Target, a HicB-like antitoxin domain-containing protein: MPHYLIEIFWSDEDDGYIATVPDLPGCSAWGKTQTEAAREIEPAMTAWIDACRKSGDPIPNPSTQARQAA

Starting binder, a nanobody (VHH): QVQLVESGGGLVQPGGRLRLSCAASGFEFKRTSFQWYRQSPGTERELVAAIAISSRITDYGDSVKGRFTISRDNAKTTVYLEMNSLKPEDTATYYCSALEGATYYWGRGTQVTVSS

Folding the sequences together gives this model.
Amino acid sequence: MPHYLIEIFWSDEDDGYIATVPDLPGCSAWGKTQTEAAREIEPAMTAWIDACRKSGDPIPNPSTQARQAA
Amino acid sequence: QVQLVESGGGLVQPGGRLRLSCAASGFEFKRTSFQWYRQSPGTERELVAAIAISSRITDYGDSVKGRFTISRDNAKTTVYLEMNSLKPEDTATYYCSALEGATYYWGRGTQVTVSS
């Protein structure tokens, strides 16, 4: 598993936390807490990567960087 | 039972517009992310657009950026692809896919043909 940036944020629309993986388009998960969203994104990433393997598509390289501290 | 059904494909002239629909059922729509892929005979499948669980997070393939828009309507449990300024190169079978938890689901596809 490559080392992808994961973003977690609160969504009023979804009444919960959303985890996303910018380098894996459409890879996201929902959780009631930040910890739950972080847990749910892992199997979502695995499923996303497995779809690439089954289709023979190259797995994206991590290219998104965390924001640097000021 | 999970189902994804694409519709809205057809024959259109270059420069034209189409809207594709992906009707989803059998899972929790608002907690599911969706993608549109396309494939022409003799080519590899190409990611066209993606929309995360949050409707504010979208992404597009380079060849369609600025021309296509993905959106979702949670009340209608439907995902859309608005296609503008269509080119012959956009001719393909368009597939809707969904990622719910650890499971990927695929539709059967709808044909889009852009020709004079």
């Amino acid at each position: 598993m490559p080392h992808y940036l994961i973003e977690i944020f609160w969504s009023d629309e979804d009444d919960g936390y959303i985890a996303t993986v910018p380098d894996l388009p459409g890879c996201s998960a929902w959780g009631k807490t930040q910890t739950e969203a972080a847990r749910e994104i892992e199997p979502a990433m695995t499923a996303w990567i497995d779809a690439c393997r089954k289709s023979g598509d190259p797995i994206p390289n991590p290219s998104t960087q965390a924001r640097q501290a000021a | 039972q999970v189902q994804l059904v694409e519709s809205g494909g057809g024959l259109v002239q270059p420069g034209g517009r189409l809207r594709l629909s992906c009707a989803a059922s059998g899972f929790e729509f608002k907690r599911t992310s969706f993608q549109w892929y396309r494939q022409s005979p003799g080519t590899e499948r190409e990611l066209v657009a993606a929309i995360a669980i949050s409707s504010r997070i979208t992404d597009y393939g380079d060849s369609v950026k600025g021309r296509f828009t993905i959106s979702r309507d949670n009340a209608k449990t439907t995902v859309y692809l608005e296609m503008n300024s269509l080119k012959p190169e956009d001719t393909a079978t368009y597939y809707c896919s969904a990622l719910e938890g650890a499971t990927y689901y695929w539709g059967r596809g709808t044909q889009v043909t852009v020709s004079s």

The target site comprised a strand surface (Phe9, Ile18, Thr20 and Ser28 to Trp30), the loop from Pro25 to Cys27, and a helical face running from Pro43 to Ser55. Glu13, Asp14, Asp57 and Pro58 completed it. In the starting binder, CDR1 reached the target's Gly26 and Trp30, CDR2 lay over the strands and Pro25, and CDR3 met Cys27 and the helix. Residues are numbered sequentially along each chain, without an antibody numbering scheme, and all substitutions were in the binder. Binding was never measured, and every structure and outcome described here was computed.

## Variant 1: Ile53Leu

Introducing Ile53Leu into CDR2 decreased the binder's predicted affinity. Ile53 had packed against the target's Ile18, Ser28, Ala29 and Trp30, with a backbone hydrogen bond to Ser28. The variant could not be placed reliably on the target. Leucine is similarly hydrophobic but branches farther from the backbone, so shape probably mattered here. Ile53 was retained.

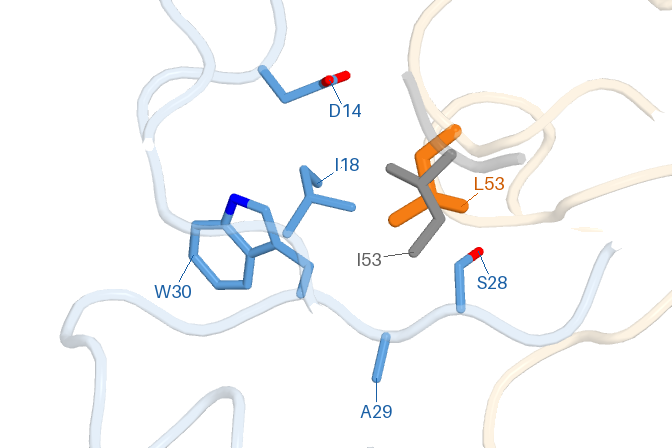
Ile53Leu is shown with the old side chain in gray, the new one in orange, and target residues Asp14, Ile18, Ser28, Ala29 and Trp30 in blue. In every panel, a dashed line is a polar contact in that particular model; the description keeps to bonds found in a majority of the models.

## Variant 2: Ser55Tyr

Ser55Tyr, compared with the parent sequence, was predicted to enhance affinity greatly. Ser55 in CDR2 had only grazed the target's Glu13, whereas tyrosine both packed against it and formed a hydrogen bond, probably thanks to its longer reach. Elsewhere, the binder's Glu44 no longer lay near the like-charged target Asp57, which may also have helped, and its Tyr104 lost packing against Ala47. This variant became the parent sequence.

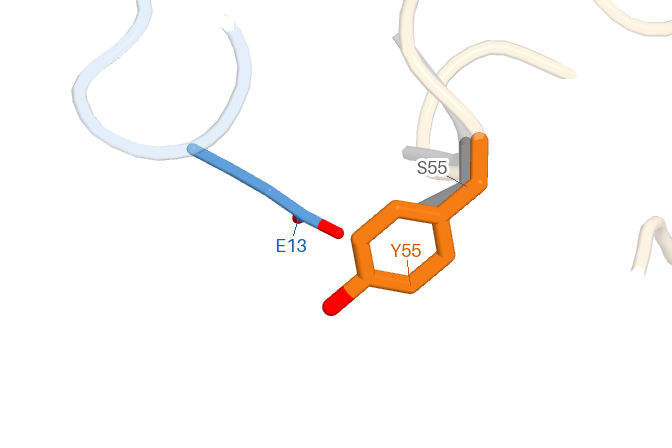
Ser55Tyr is shown beside target residue Glu13.

## Variant 3: Ser54His

Once Ser54His was made, the predicted interaction was weakened. In the parent sequence, Ser54 in CDR2 made only marginal contact with the target's Phe9, Asp14 and Ile18. Histidine packed against Phe9, so the contacts did not explain the decline. Ser54 was kept.

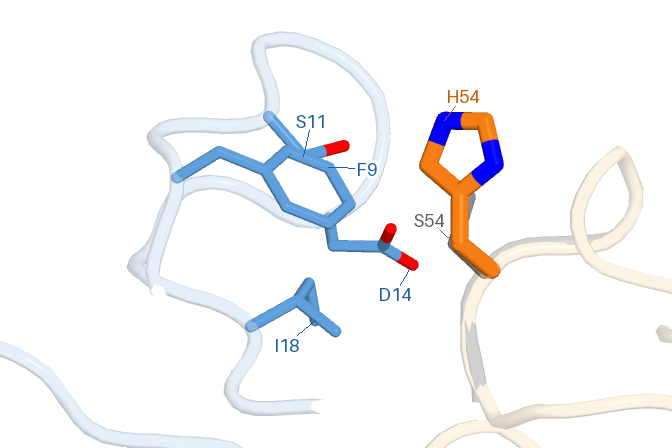
Ser54His is shown with target residues Phe9, Ser11, Asp14 and Ile18.

## Variant 4: Thr103Gly

Introducing Thr103Gly into CDR3 increased the computed affinity. Both threonine and glycine merely brushed the target's Ala47, and the binder's Leu99 lost packing against Trp48, so direct contacts did not account for the gain. Glycine permits backbone angles that threonine disfavors and may have let the loop settle more easily. The substitution was carried forward alongside Tyr55.

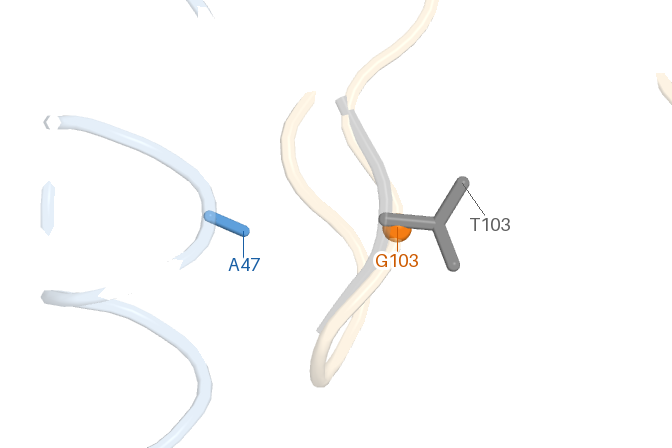
Thr103Gly is shown next to target residue Ala47.

## Variant 5: Leu99Arg

Relative to the parent sequence, Leu99Arg was predicted to reduce affinity sharply. Leu99 in CDR3 had packed against the target's Cys27 and Ala44, where the loop and helix meet. With arginine, no dependable binding arrangement emerged. This largely nonpolar patch probably needed a hydrophobic partner and offered little to offset the burial of a charge. Leucine remained.

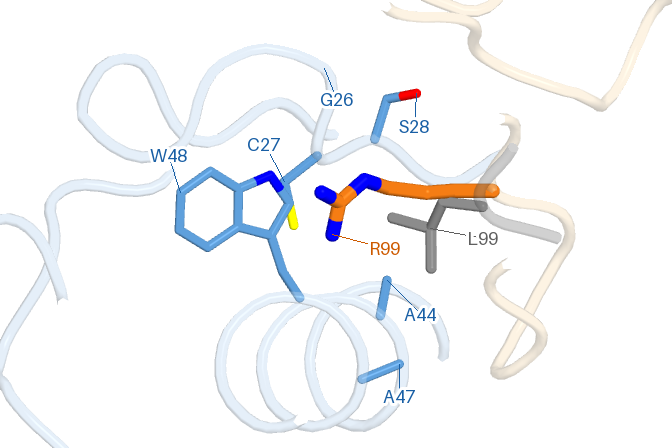
Leu99Arg is shown among target residues Gly26, Cys27, Ser28, Ala44, Ala47 and Trp48.

## Variant 6: Ser54His with Gly103 present

When Ser54His was made again, now in the parent sequence containing Gly103, the modelled interaction was roughly preserved. Histidine again replaced serine's faint contacts with packing on the target's Phe9, but the binder's Arg56 lost a salt bridge to Glu13. These changes may have offset each other. Histidine had offered no advantage in either background and was not adopted.

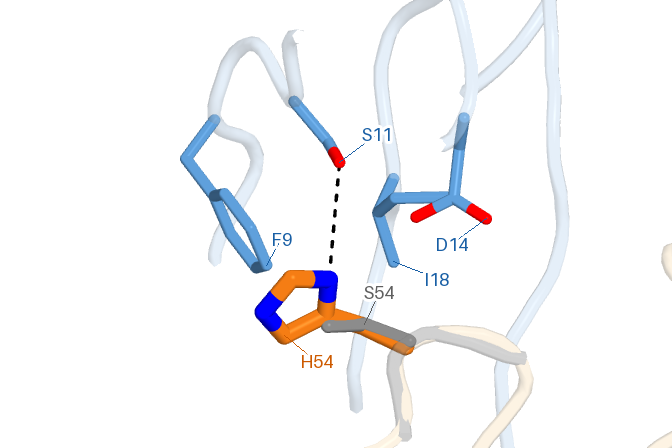
Ser54His in the Gly103 background is shown with target residues Phe9, Ser11, Asp14 and Ile18.

## Variant 7: Arg31Lys

Introducing Arg31Lys into CDR1 greatly decreased the predicted affinity. Arg31 had packed against the target's Trp30, which lysine scarcely reached. Because both side chains are positive, charge alone was apparently insufficient. Arginine's flat guanidinium group can lie against an aromatic ring, a geometry that lysine's amine cannot reproduce. Arg31 was retained.

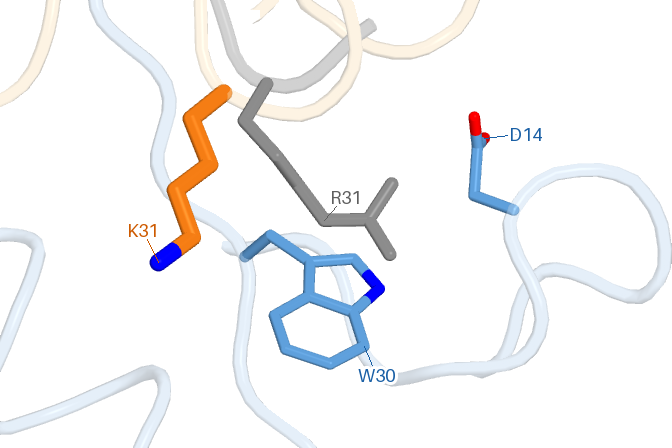
Arg31Lys is shown with target residues Asp14 and Trp30.

## Variant 8: Ala102Phe

Ala102Phe was predicted to reduce affinity substantially compared with the parent sequence. Ala102 in CDR3 had lightly touched the target's Pro43 and Ala47, and with phenylalanine the binder's placement became uncertain. A light contact need not imply an empty pocket, and the ring may have had no room against the helix. The substitution was discarded.

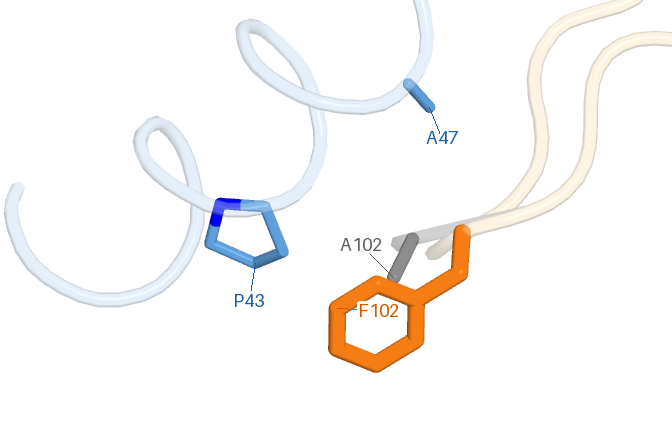
Ala102Phe is shown beside target residues Pro43 and Ala47.

## Variant 9: Arg31Ile

Once Arg31Ile was made, the computed interaction was severely undermined. Whereas arginine had rested on the target's Trp30, the isoleucine variant yielded no credible complex. A shorter, branched hydrocarbon lacks both arginine's reach and its planar cation, suggesting that hydrophobicity alone could not replace that contact. The parent sequence was unchanged.

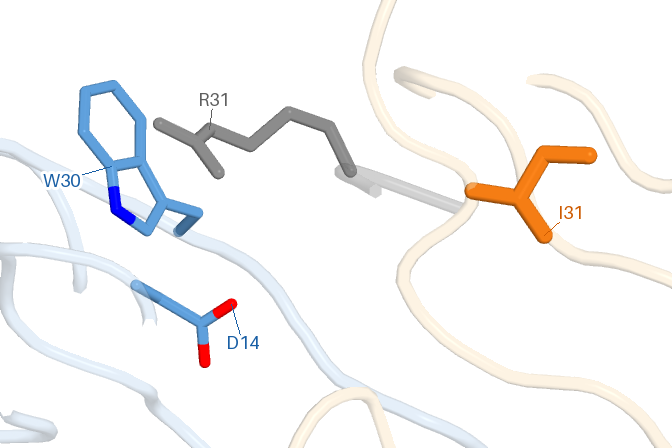
Arg31Ile is shown near target residues Asp14 and Trp30.

## Variant 10: Leu99Ser

Introducing Leu99Ser into CDR3 caused a large decrease in predicted affinity. Leucine's packing against the target's Cys27 and Ala44 was lost, and serine formed no consistent contact in its place. Since a small polar residue and a long charged one both fared poorly, the position appeared to need nonpolar bulk. Leu99 was kept.

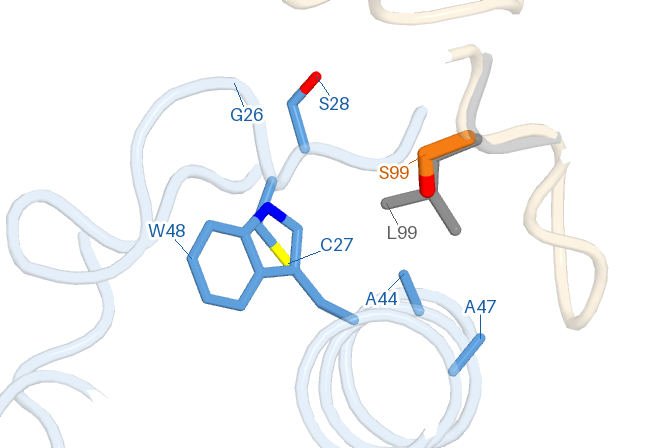
Leu99Ser is shown among target residues Gly26, Cys27, Ser28, Ala44, Ala47 and Trp48.

## Variant 11: Ser54Met

Compared with the parent sequence, Ser54Met was expected to reduce affinity markedly. Serine had sat at the fringe of the target's Phe9, Asp14 and Ile18, and the methionine variant had no well-defined position on the target. Despite the nearby hydrophobic residues, a long, flexible side chain may have fitted less readily than serine or histidine's compact ring. Methionine was not adopted.

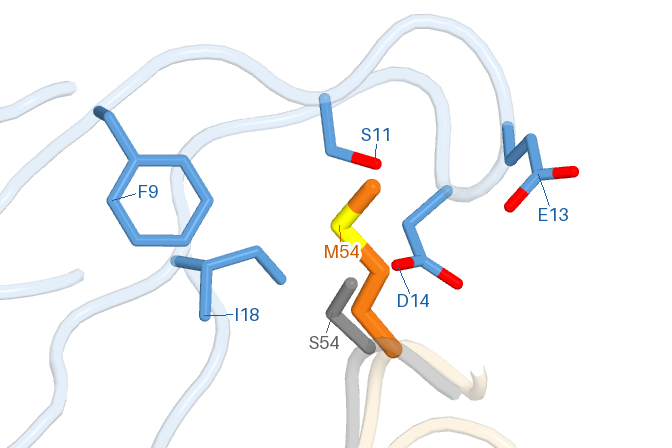
Ser54Met is shown with target residues Phe9, Ser11, Glu13, Asp14 and Ile18.

## Variant 12: Arg31Glu

With Arg31Glu in place, the modelled interaction was greatly weakened. Arginine's packing on the target's Trp30 gave way to an unreliable complex. A carboxylate suits the face of an aromatic ring poorly and may also have been repelled by the target's Asp14. Together with the lysine and isoleucine results, this pointed to a need for arginine's combination of shape and charge, and Arg31 stayed.

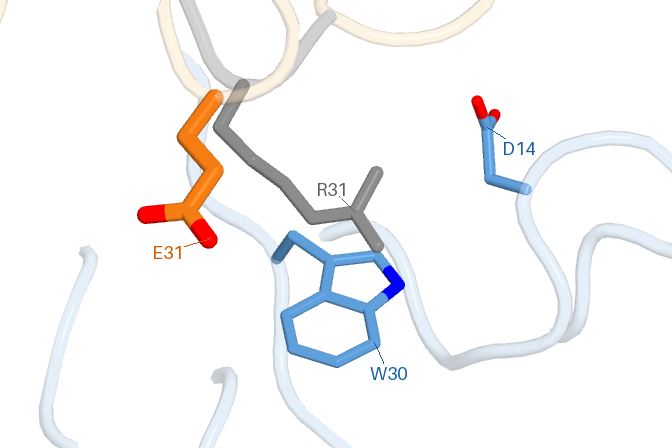
Arg31Glu is shown alongside target residues Asp14 and Trp30.

## Variant 13: Ile53Asn

Introducing Ile53Asn into CDR2 sharply decreased the computed affinity. In this parent sequence, Ile53 packed against the target's Ile18, Ser28 and Ala29 and kept its backbone hydrogen bond to Ser28. As with leucine, the variant could not be positioned with confidence. Asparagine lacks both the hydrophobicity and the beta branching of isoleucine, each of which probably suited this strand surface. Ile53 was retained.

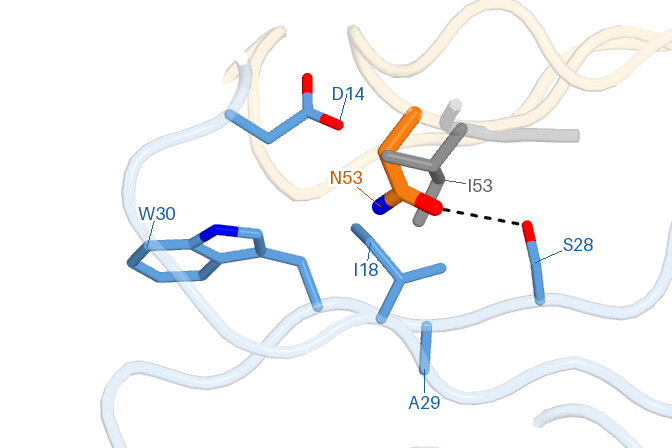
Ile53Asn is shown with target residues Asp14, Ile18, Ser28, Ala29 and Trp30.

## Variant 14: Tyr104Val

Tyr104Val was predicted to reduce affinity far below that of the parent sequence. Tyr104 in CDR3 had packed against the target's Trp48 and Ala51. Valine kept Ala51 and picked up Ala47 but no longer packed on Trp48. Contact with a small alanine was probably a poor exchange for the broad surface shared by aromatic rings. Tyrosine remained.

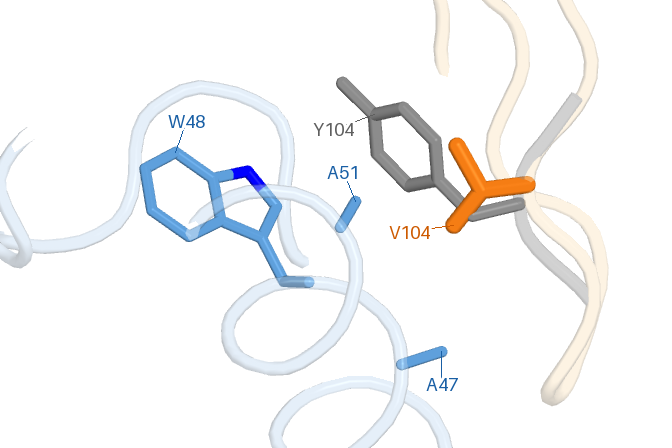
Tyr104Val is shown against target residues Ala47, Trp48 and Ala51.

## Variant 15: Ser33Asn

Once Ser33Asn was made, the predicted interaction was strengthened. Ser33 in CDR1 had packed on the target's Gly26 and hydrogen bonded to its backbone. Asparagine kept that packing and extended to Ser28, packing against it and hydrogen bonding to both its backbone and its side chain. The amide, which can both donate and accept hydrogen bonds, probably suited this polar spot.

Elsewhere, the binder's Gln35 took over the hydrogen bond to the Gly26 backbone and its Leu99 regained packing on Trp48, while its Ile53 stopped packing on Ser28. This variant became the parent sequence.

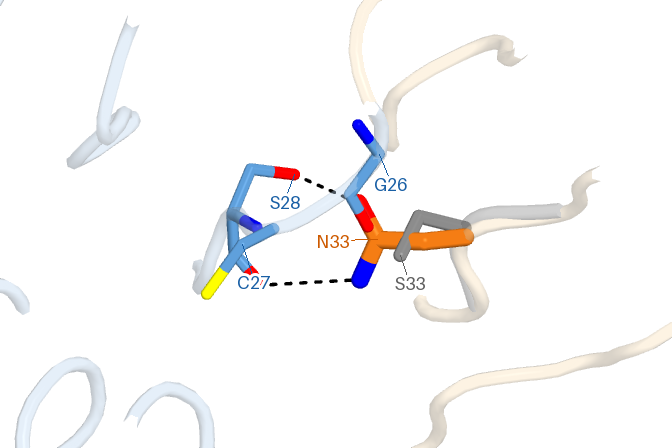
Ser33Asn is shown with target residues Gly26, Cys27 and Ser28.

## Variant 16: Ser54Lys

Introducing Ser54Lys into CDR2 greatly decreased the modelled affinity. Serine had only skimmed the target's Phe9 and Asp14, and no trustworthy complex was obtained with lysine. Acidic target residues nearby did not make a positive charge beneficial. As with methionine, a long side chain may have been hard to accommodate. Ser54 was kept.

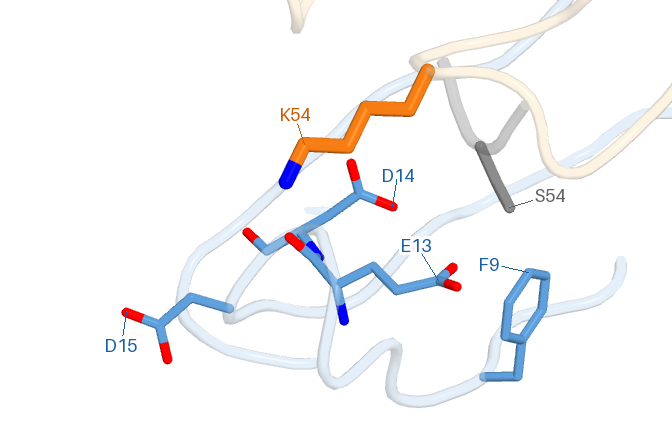
Ser54Lys is shown with the variant superimposed on the parent sequence's pose, near target residues Phe9, Glu13, Asp14 and Asp15.

## Variant 17: Asn33Glu

Asn33Glu, compared with the parent sequence, was predicted to reduce affinity severely. Asn33 had packed on the target's Gly26 and Ser28 and hydrogen bonded to the latter, whereas the glutamate variant had no reliable binding mode. Unlike serine and asparagine, charged glutamate cannot donate a side-chain hydrogen bond, and its length and charge probably fitted poorly against the target's backbone. Asn33 was retained.

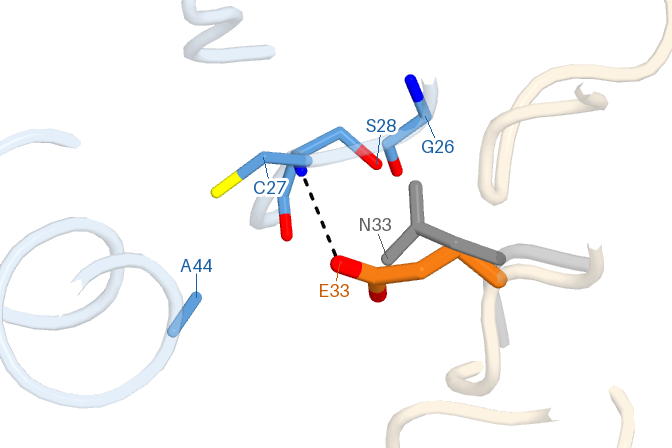
Asn33Glu is shown with target residues Gly26, Cys27, Ser28 and Ala44.

## Final design and target preferences

The best design was variant 15, which combined Ser33Asn, Ser55Tyr and Thr103Gly: QVQLVESGGGLVQPGGRLRLSCAASGFEFKRTNFQWYRQSPGTERELVAAIAISYRITDYGDSVKGRFTISRDNAKTTVYLEMNSLKPEDTATYYCSALEGAGYYWGRGTQVTVSS

Its interface was modelled with confidence, and its predicted affinity was far higher than that of the starting binder.

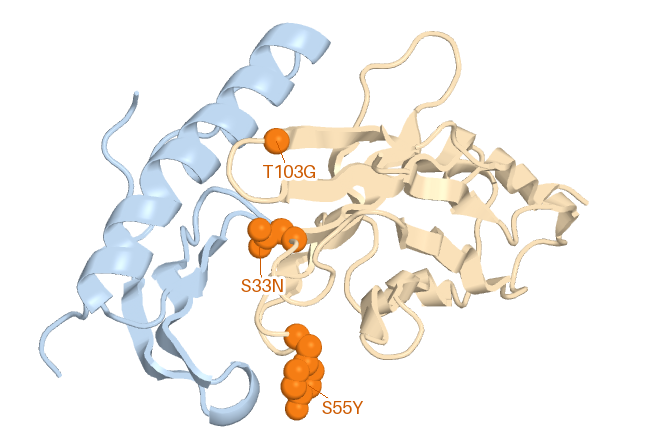
The final complex is shown with the target in pale blue, the binder in pale orange, and side chains that differ from the start as orange spheres.

The predictions favored closely matched side chains at the binder's main packing positions: arginine at 31 against the target's Trp30, beta-branched isoleucine at 53 on Ile18 and Ala29, hydrophobic leucine at 99 on Cys27, Ala44 and Trp48, and aromatic tyrosine at 104 on Trp48 and Ala51. The binder's Leu47, Ala50 and Asp59 also packed on the target's Pro25, and its Ile57 on Phe9 and Thr20, although these positions were not varied.

For polar contacts, the predictions favored a short, neutral amide at binder position 33 to engage the target's Ser28, accompanied by Gln35 bonding to the Gly26 backbone. They also favored tyrosine at 55 to reach the target's Glu13, with which the binder's Arg56 formed a salt bridge. Small residues were preferred at binder positions 54, 102 and 103, although histidine at 54 was tolerated in one background.

The predictions argued against long side chains at 54, a bulky ring at 102, a negative charge at 31 or 33, polar or charged residues at 53 or 99, and a small aliphatic residue at 104. Even the conservative substitutions Arg31Lys and Ile53Leu lowered predicted affinity, suggesting that this target selects for side-chain shape as well as chemical class.